# Designing an antibody Fv against a Micrococcales DUF4440 domain-containing protein

Target: MAGDVAELDSILADEFTLTHMTGYVQSKAEWLDAIDTGQMQYHRMETMEATINTEGTTPGLTARTLTDATIWGSRATWRLTLRSWFEPHEDEWVITRTVASTW

Starting Fv, with the heavy chain (HC) and light chain (LC) each numbered sequentially: VH: QVQLQQSDAELVKPGASVKISCKASGYTFTDDYMHWVKQKPEQGLEWIGYINPYNGKTKYNEKFKGKATLTADKSSSTAYMQLNSLTSEDSAVYFCKMNSGSYWGQGTTLTVSS VL: DIVMTQSQKFMSTSLGNRVSVTCKASQNLHPVYAWFQQKPGQSPKTLIYSISPHLSGVPDRFTGSGSGTDFTLTINNVQSEDLAEYFCQQILRYPYTFGGGTKLEIK

In silico complex, binder last:
């Protein structure tokens, strides 16, 4: 369900950043605004593989995805490896950082 | 197949208003934003703004606030742009463009002449 | 507003040559931009989105390059159908803004 900014806001840490496959880093506020204004539209996501990393103090998830999205006007099925890190927050887990690369 | 069909060319007098339509087909109209672009033959392209047909939310280039009003009719899958208080500076070709991909309307020529 | 500048308004070339159309942004675009082609009497057509390496239906002879504030559209092996006006656009921040255009002619 792409485009639900309020729901997405609740699972992201205040200091969340998204690093795009180009290396551009967006803050939480910038990324949520891009979704709200249509610069980022996530139509469909399919997870192909996922690996959980529990080593160290910060749990991580690495997922290979096929994401049908419009990214700054370009609509494609993006082959993205998403590396995400989590921290506990009030009995829930929030995402503190996601780094996208291609596969 | 996505198509954006715009209304016919308009010839109008200064001070009048005009409403240009952009009828969408080949996709779910409420699933994407619609942009509007102005082109003067010798001055290039200017982004006017967008509308989200799902909820009617708009964003305007500051240069066009008060000049342009964007609306959408879900039932007819048609986006509209109204231009008010027309002057010769508003004479241009106007395009609608789907946010995703490279789908443009054919353009609507507006001529403002006394 | 981010200003996009295409300093060359006209360019001339011969069939088969390589030509480069340049564009400069007033701010770092991280490179989030597009290039458009517009043939006489037609709507613009997207040639390049910077974040997507390949667009379906666009010949391989069109390539985009550059970073930060300086961007180039390169047309290799120019063909007669490449006679058009070419525009850059930044799509990073609203309001979206376009370069002034570069008209390509063949001598």
């Amino acid at each position: 369900m792409a485009g639900d900014v309020a729901e997405l806001d609740s699972i992201l840490a205040d200091e969340f950043t998204l690093t795009h496959m180009t290396g551009y880093v967006q803050s939480k506020a910038e990324w949520l605004d891009a979704i709200d204004t249509g610069q980022m539209q996530y139509h469909r996501m399919e997870t192909m593989e996922a690996t959980i990393n529990t080593e160290g103090t910060t749990p991580g998830l690495t997922a290979r995805t096929l994401t049908d999205a419009t990214i700054w006007g370009s609509r494609a099925t993006w082959r993205l490896t998403l590396r995400s890190w989590f921290e506990p927050h009030e009995d829930e887990w929030v995402i503190t950082r996601t780094v996208a690369s291609t596969w | 197949q996505v198509q954006l069909q715009q209304s016919d060319a308009e010839l109008v007098k200064p001070g009048a208003s005009v409403k240009i339509s952009c009828k969408a087909s080949g996709y779910t109209f409420t699933d994407d934003y619609m942009h509007w672009v102005k082109q003067k033959p010798e001055q290039g392209l200017e982004w006017i703004g967008y509308i989200n047909p799902y909820n009617g939310k708009t964003k305007y280039n500051e240069k066009f606030k008060g000049k342009a009003t964007l609306t959408a009719d879900k039932s007819s899958s048609t986006a509209y742009m109204q231009l008010n208080s027309l002057t010769s500076e508003d004479s241009a070709v106007y395009f609608c463009k789907m946010n995703s991909g490279s789908y443009w309307g054919q353009g609507t020529t507006l001529t403002v002449s006394s | 507003d981010i200003v996009m500048t295409q300093s060359q308004k006209f360019m001339s070339t011969s069939l088969g040559n390589r030509v480069s159309v340049t564009c400069k942004a007033s701010q770092n675009l991280h490179p989030v931009y597009a290039w458009f082609q517009q043939k006489p009497g037609q709507s613009p057509k997207t040639l390049i989105y910077s974040i997507s390496p390949h667009l379906s239906g666009v010949p391989d002879r069109f390539t985009g390059s550059g970073s930060g504030t300086d961007f180039t559209l390169t047309i290799n092996n120019v063909q007669s159908e490449d006679l058009a006006e070419y525009f850059c656009q930044q799509i990073l921040r609203y309001p979206y803004t376009f370069g002034g255009g570069t008209k390509l002619e063949i001598k």

All structures and outcomes here are model predictions, and none has been checked by experiment.

## 1. LC Y49->S and LC L92->Q

Framework residue LC Y49 lies against target G73 and S74. LC L92, in CDR-L3, contacts target Y24 and W72, and its backbone hydrogen-bonds to target Q39. The variant is far inferior to the starting design by the score. It has no reliable pose, perhaps because both substitutions trade nonpolar surface for polar groups.

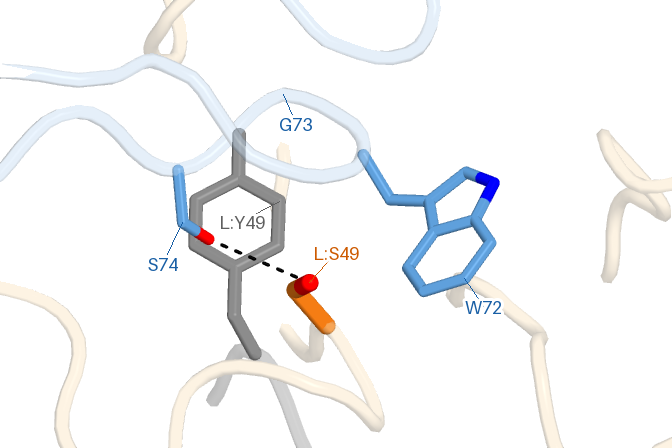
LC Y49->S near target W72, G73 and S74, with the old side chain gray, the new one orange and target residues blue. These views use one predicted model apiece and draw its polar contacts as dashes; the description keeps to bonds found in a majority of the models.

## 2. LC L92->F and LC Y94->N

LC L92 sits against target Y24 and W72, while LC Y94 covers target T37 and Q39 and hydrogen-bonds to the T37 backbone. By the score, this pair is far inferior, and its placement is uncertain. Asparagine may be too short to replace the tyrosine, though the two effects are not separated.

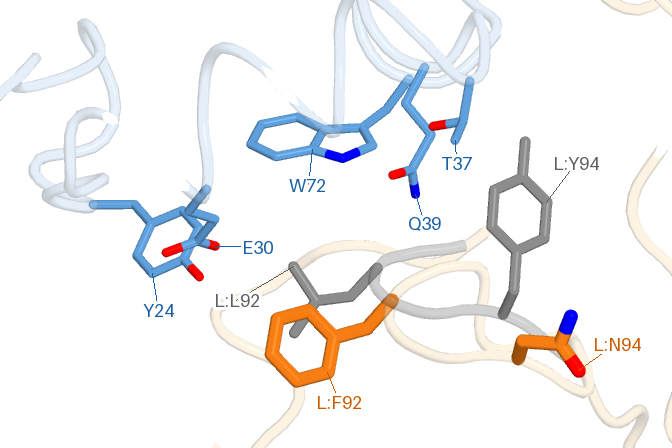
LC L92->F and LC Y94->N, overlaid on the earlier pose, with target Y24, T37, Q39 and W72.

## 3. HC K57->R and LC Y94->R

HC K57, in CDR-H2, forms a salt bridge with target D36, and LC Y94 rests on target T37 and Q39. The result is far inferior by the score, with no dependable binding mode. Arginine preserves the charge at HC 57, so losing the LC Y94 ring is the likelier cause.

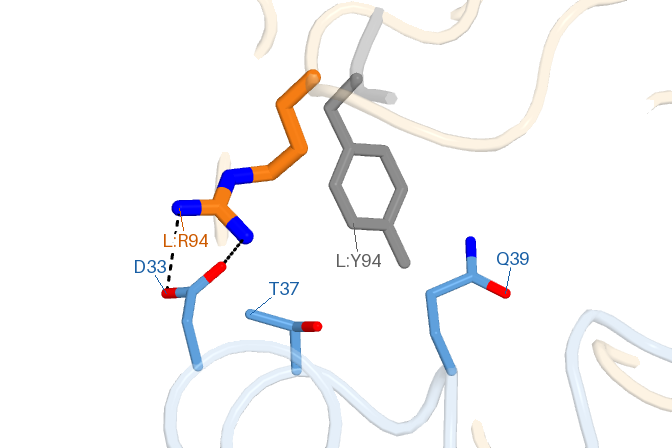
LC Y94->R beside target D33, T37 and Q39.

## 4. HC Y33->F and LC I91->V

HC Y33, in CDR-H1, lies over target T37, G38 and Q41 and hydrogen-bonds to the backbone of D36 and G38. LC I91 touches target W72 and bonds through its backbone to Q39. This variant is superior by the score and becomes the running best.

HC F33 keeps the ring contacts without the hydrogen bonds. LC V91 keeps its backbone bond but falls short of target W72 in this model. These losses do not explain the gain, although they suggest that the hydroxyl is dispensable.

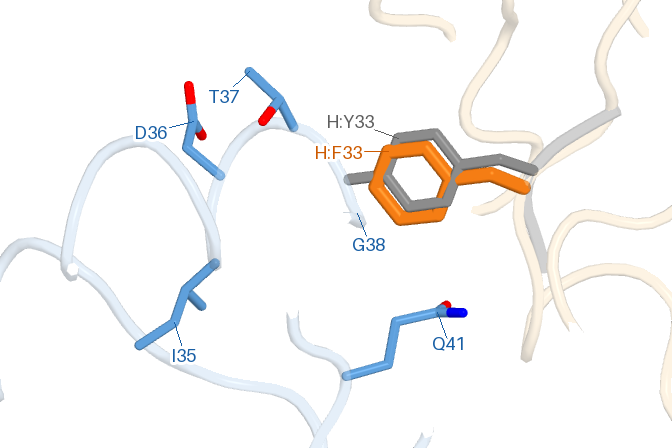
HC Y33->F with target D36, T37, G38 and Q41.

## 5. HC Y50->L, HC N99->D and LC L92->Y

HC Y50 leans on target T37, HC N99 in CDR-H3 hydrogen-bonds to the target G38 backbone, and LC L92 meets target Y24 and W72. The score rates the combination far inferior to the running best. No trustworthy pose emerges. One possible cause is that aspartate, unlike asparagine, cannot donate a side-chain hydrogen bond to a backbone carbonyl.

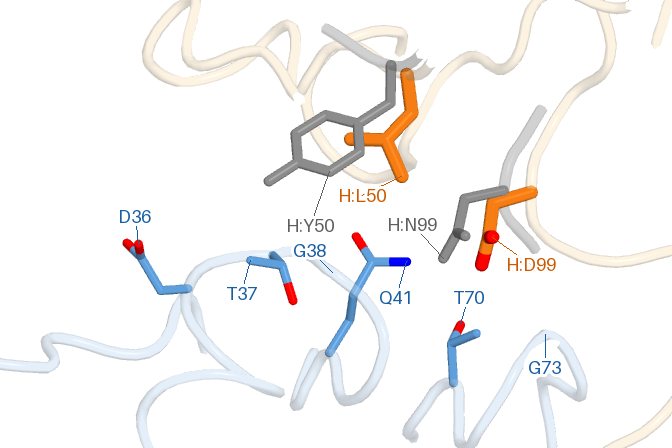
HC N99->D and HC Y50->L, overlaid on the earlier pose, near target T37, G38 and Q41.

## 6. HC D32->E, LC I51->N and LC R93->H

HC D32 hydrogen-bonds to target Q41. LC I51, in CDR-L2, nestles among target T22, I71, W72 and W78, and LC R93 bonds to target Y24 and pairs with E30. Together the substitutions are far inferior by the score. The pose is unresolved, plausibly because a hydrophobic contact and a salt bridge are disturbed at once.

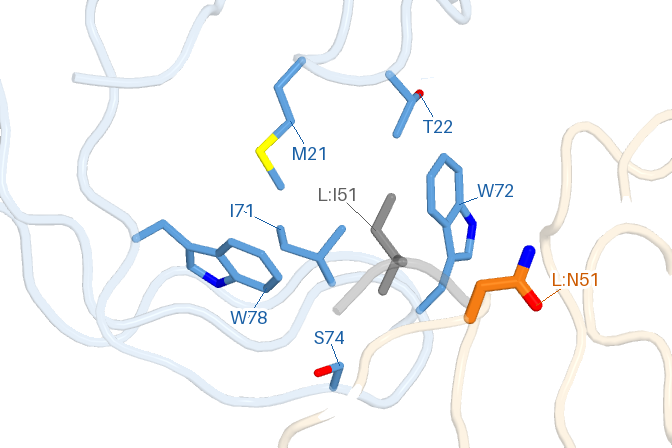
LC I51->N, overlaid on the earlier pose, among target T22, I71, W72 and W78.

## 7. HC F33->I, HC K57->Y and LC I51->V

HC F33 covers target T37, G38 and Q41, HC K57 pairs with target D36, and LC I51 occupies the patch around target I71. This variant proves far inferior by the score and cannot be placed with confidence. Removing a flat ring, a positive charge and a methyl group could each contribute.

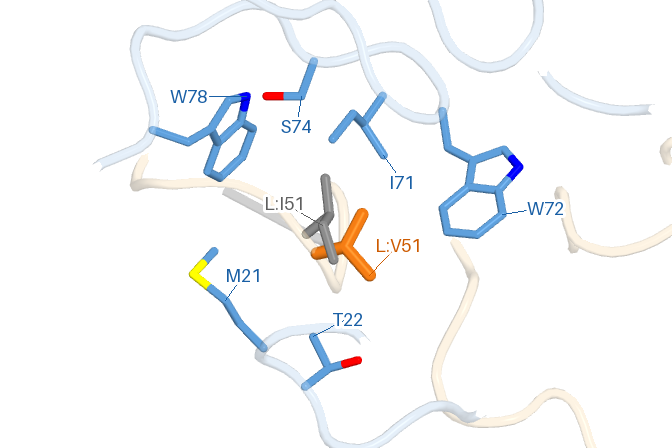
LC I51->V among target T22, I71, W72 and W78.

## 8. HC F33->P, HC Y50->W and LC S52->D

HC F33 and HC Y50 both contact target T37, and LC S52 hydrogen-bonds to target S74. By the score the variant is far inferior, and the model settles on no clear pose. Proline may distort CDR-H1, tryptophan may crowd target T37, and aspartate adds a charge at a neutral contact.

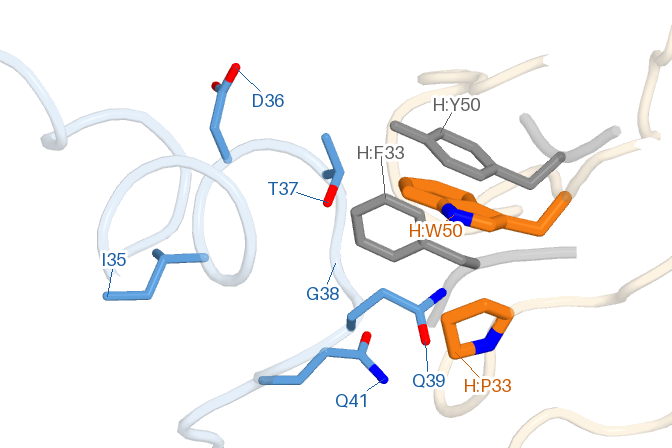
HC F33->P and HC Y50->W around target T37, G38 and Q41.

## 9. HC Y50->N, LC Y49->H and LC Y96->W

HC Y50 touches target T37, LC Y49 lies along target G73 and S74, and LC Y96 hydrogen-bonds to target Q39. Replacing these tyrosines gives a design that is superior by the score, and it becomes the running best.

HC N50 hydrogen-bonds to the target T37 backbone. LC H49 bonds to the target W72 backbone while still touching S74, and LC W96 makes no persistent contact. Target Q41 switches partners from HC D32 and HC S100 to HC N99 and the HC D31 backbone, while LC I51 shifts from target W72 to S74. Smaller polar side chains may suit these exposed stretches of target backbone, but no substitution is tested alone.

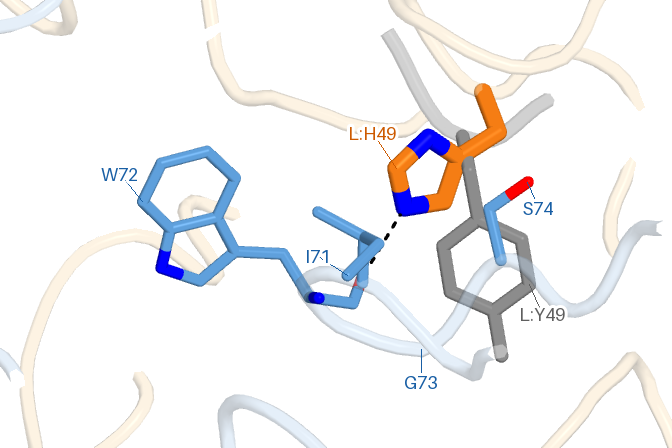
LC Y49->H beside target W72, G73 and S74.

## 10. HC G101->D and LC I51->N

HC G101 makes a backbone-to-backbone hydrogen bond with target G73, and LC I51 contacts target I71 and S74. The variant is inferior by the score. HC D101 loses steady contact and LC N51 only grazes its patch, although the LC L92 backbone gains a bond to target W72. The polar amide is probably a poor match for the largely hydrophobic surface.

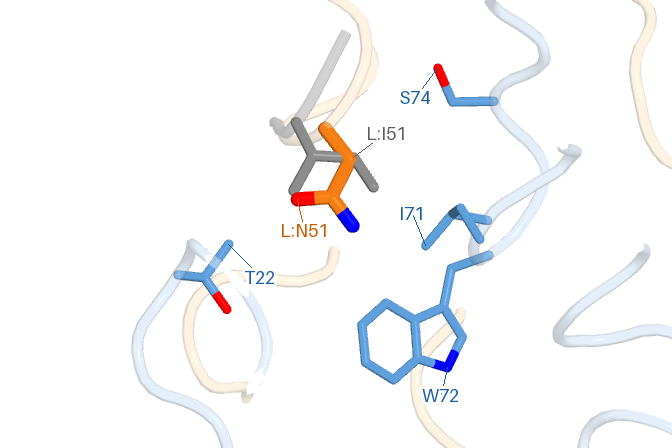
LC I51->N near target T22, I71, W72 and S74.

## 11. HC F33->Y, HC K57->D and HC G101->N

HC F33 rests on target T37, G38 and Q41, HC K57 pairs with target D36, and HC G101 bonds to target G73. The score marks this set as inferior.

HC Y33 regains a bond to the target D36 backbone, and small contacts appear at target A76 and W72. However, HC D57 disengages, HC N101 scarcely reaches target G73, and HC S100 loses its bond to target T70. Placing an acid near target D36 is a likely liability.

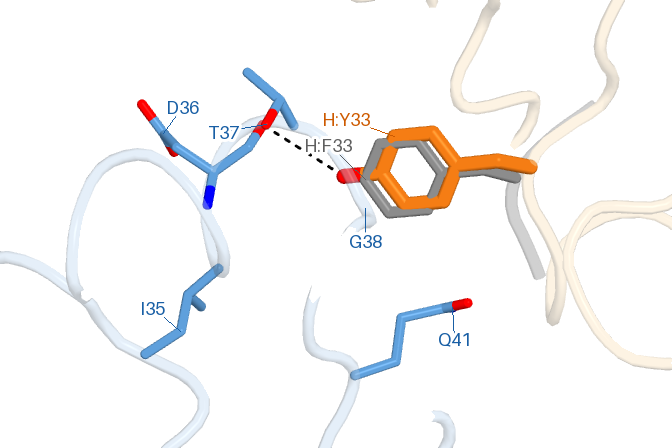
HC F33->Y with target D36, T37, G38 and Q41.

## 12. LC V91->F and LC R93->E

In the running best, LC V91 reaches target W72, and LC R93 engages target Y24 and E30. The pair comes out inferior by the score. LC F91 still contacts target W72, but LC E93 loses both partners and merely brushes Q39, and the bonds to target Q41 rearrange. Reversing the charge opposite target E30 is the most plausible cause.

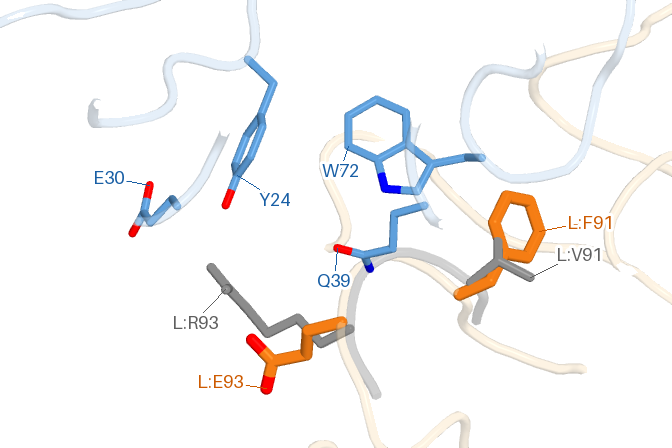
LC V91->F and LC R93->E with target Y24, E30, Q39 and W72.

## 13. HC D32->A, LC I51->N and LC Y94->L

HC D32 hardly touches target Q41, LC I51 contacts target I71 and S74, and LC Y94 bonds to the target T37 backbone. By the score, the variant is inferior.

HC A32 remains marginal and LC N51 sits loosely. LC L94 keeps contact with target T37 and Q39 but has no hydroxyl to hydrogen-bond with. HC S100 moves from target T70 and R75 toward G73. These losses appear to outweigh a new salt bridge between HC D31 and target R75.

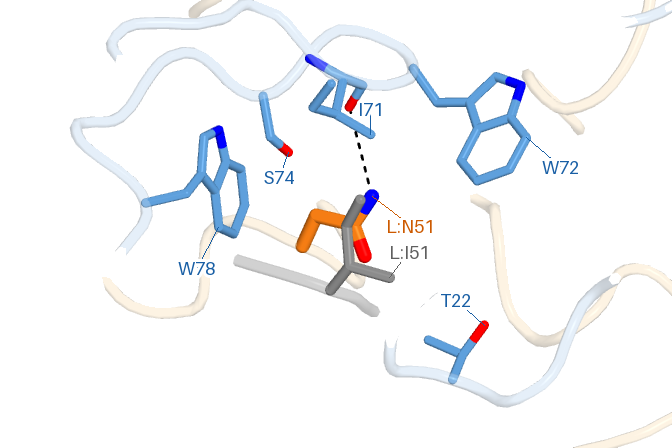
LC I51->N among target I71, W72, S74 and W78.

## 14. HC D32->E, HC S100->E and HC G101->Y

HC D32 sits just off target Q41, HC S100 bonds to target T70 and touches R75, and HC G101 bonds to target G73. The variant is about level by the score, so the running best stands.

The longer HC E32 forms a salt bridge with target R75 and bonds to H43 and T70, whereas HC E100 makes only glancing contact. HC Y101 keeps the backbone bond and lies on target G73 and S74, so glycine is not essential there. Gains and losses may roughly cancel.

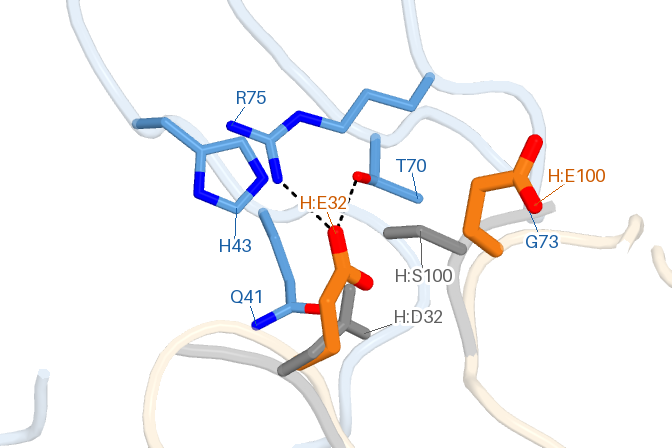
HC S100->E and HC D32->E near target H43, T70 and R75.

## 15. HC D31->T, HC D32->E and LC L92->F

The HC D31 backbone bonds to target Q41, which HC D32 only skims. LC L92 contacts target Y24 and W72, with a backbone bond to Q39. This combination is superior by the score and becomes the running best.

HC T31 keeps the backbone bond, and HC E32 again pairs with target R75. HC S100 retains its bond to target T70, though it fits less snugly. LC F92 preserves the leucine's contacts with a ring that may suit its aromatic neighbors. The salt bridge is a plausible source of the gain, but it is not isolated. Tolerance of LC F92 here also points toward LC Y94->N as the problem in variant 2.

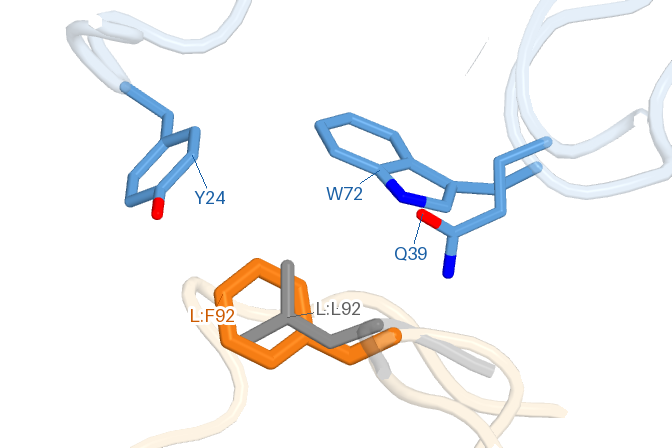
LC L92->F with target Y24, Q39 and W72.

## What the target wants from a binder

The overall best carries the substitutions from variants 4, 9 and 15. It is far superior to the starting design by the score, and its interface is confidently predicted.

Final sequence: VH: QVQLQQSDAELVKPGASVKISCKASGYTFTTEFMHWVKQKPEQGLEWIGNINPYNGKTKYNEKFKGKATLTADKSSSTAYMQLNSLTSEDSAVYFCKMNSGSYWGQGTTLTVSS VL: DIVMTQSQKFMSTSLGNRVSVTCKASQNLHPVYAWFQQKPGQSPKTLIHSISPHLSGVPDRFTGSGSGTDFTLTINNVQSEDLAEYFCQQVFRYPWTFGGGTKLEIK

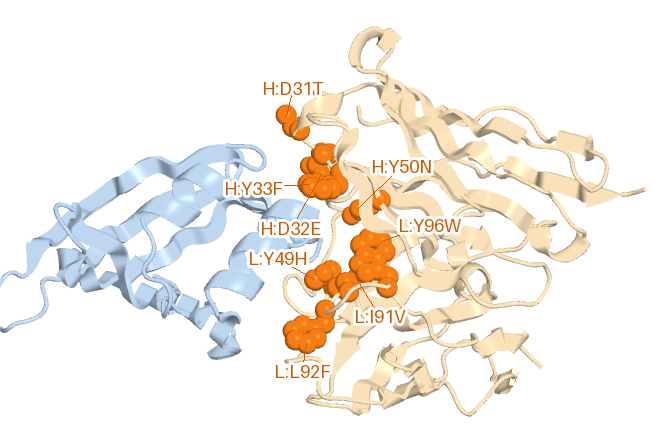
The final complex, with the target pale blue, the binder pale orange and side chains that differ from the start as orange spheres.

The predictions favor rings and hydrogen-bond donors around target T37 to Q41: phenylalanine at HC 33, tyrosine at LC 94, and asparagine at HC 50 and HC 99. Around target Y24, I71 and W72 they favor nonpolar side chains, as in LC V32, LC I51, LC V91 and LC F92. Along target T70 to S74, LC H49, LC S52, HC S100 and the HC G101 backbone supply hydrogen bonds. Complementary charges complete the interface, pairing HC K57 with target D36, LC R93 with target E30, and HC E32 with target R75.

The predictions disfavor acids at HC 57 or LC 93, asparagine at LC 51, aspartate or asparagine at HC 101, and loss of the ring at HC 33 or LC 94. Every variant changes several residues, so each preference is an inference from combined substitutions.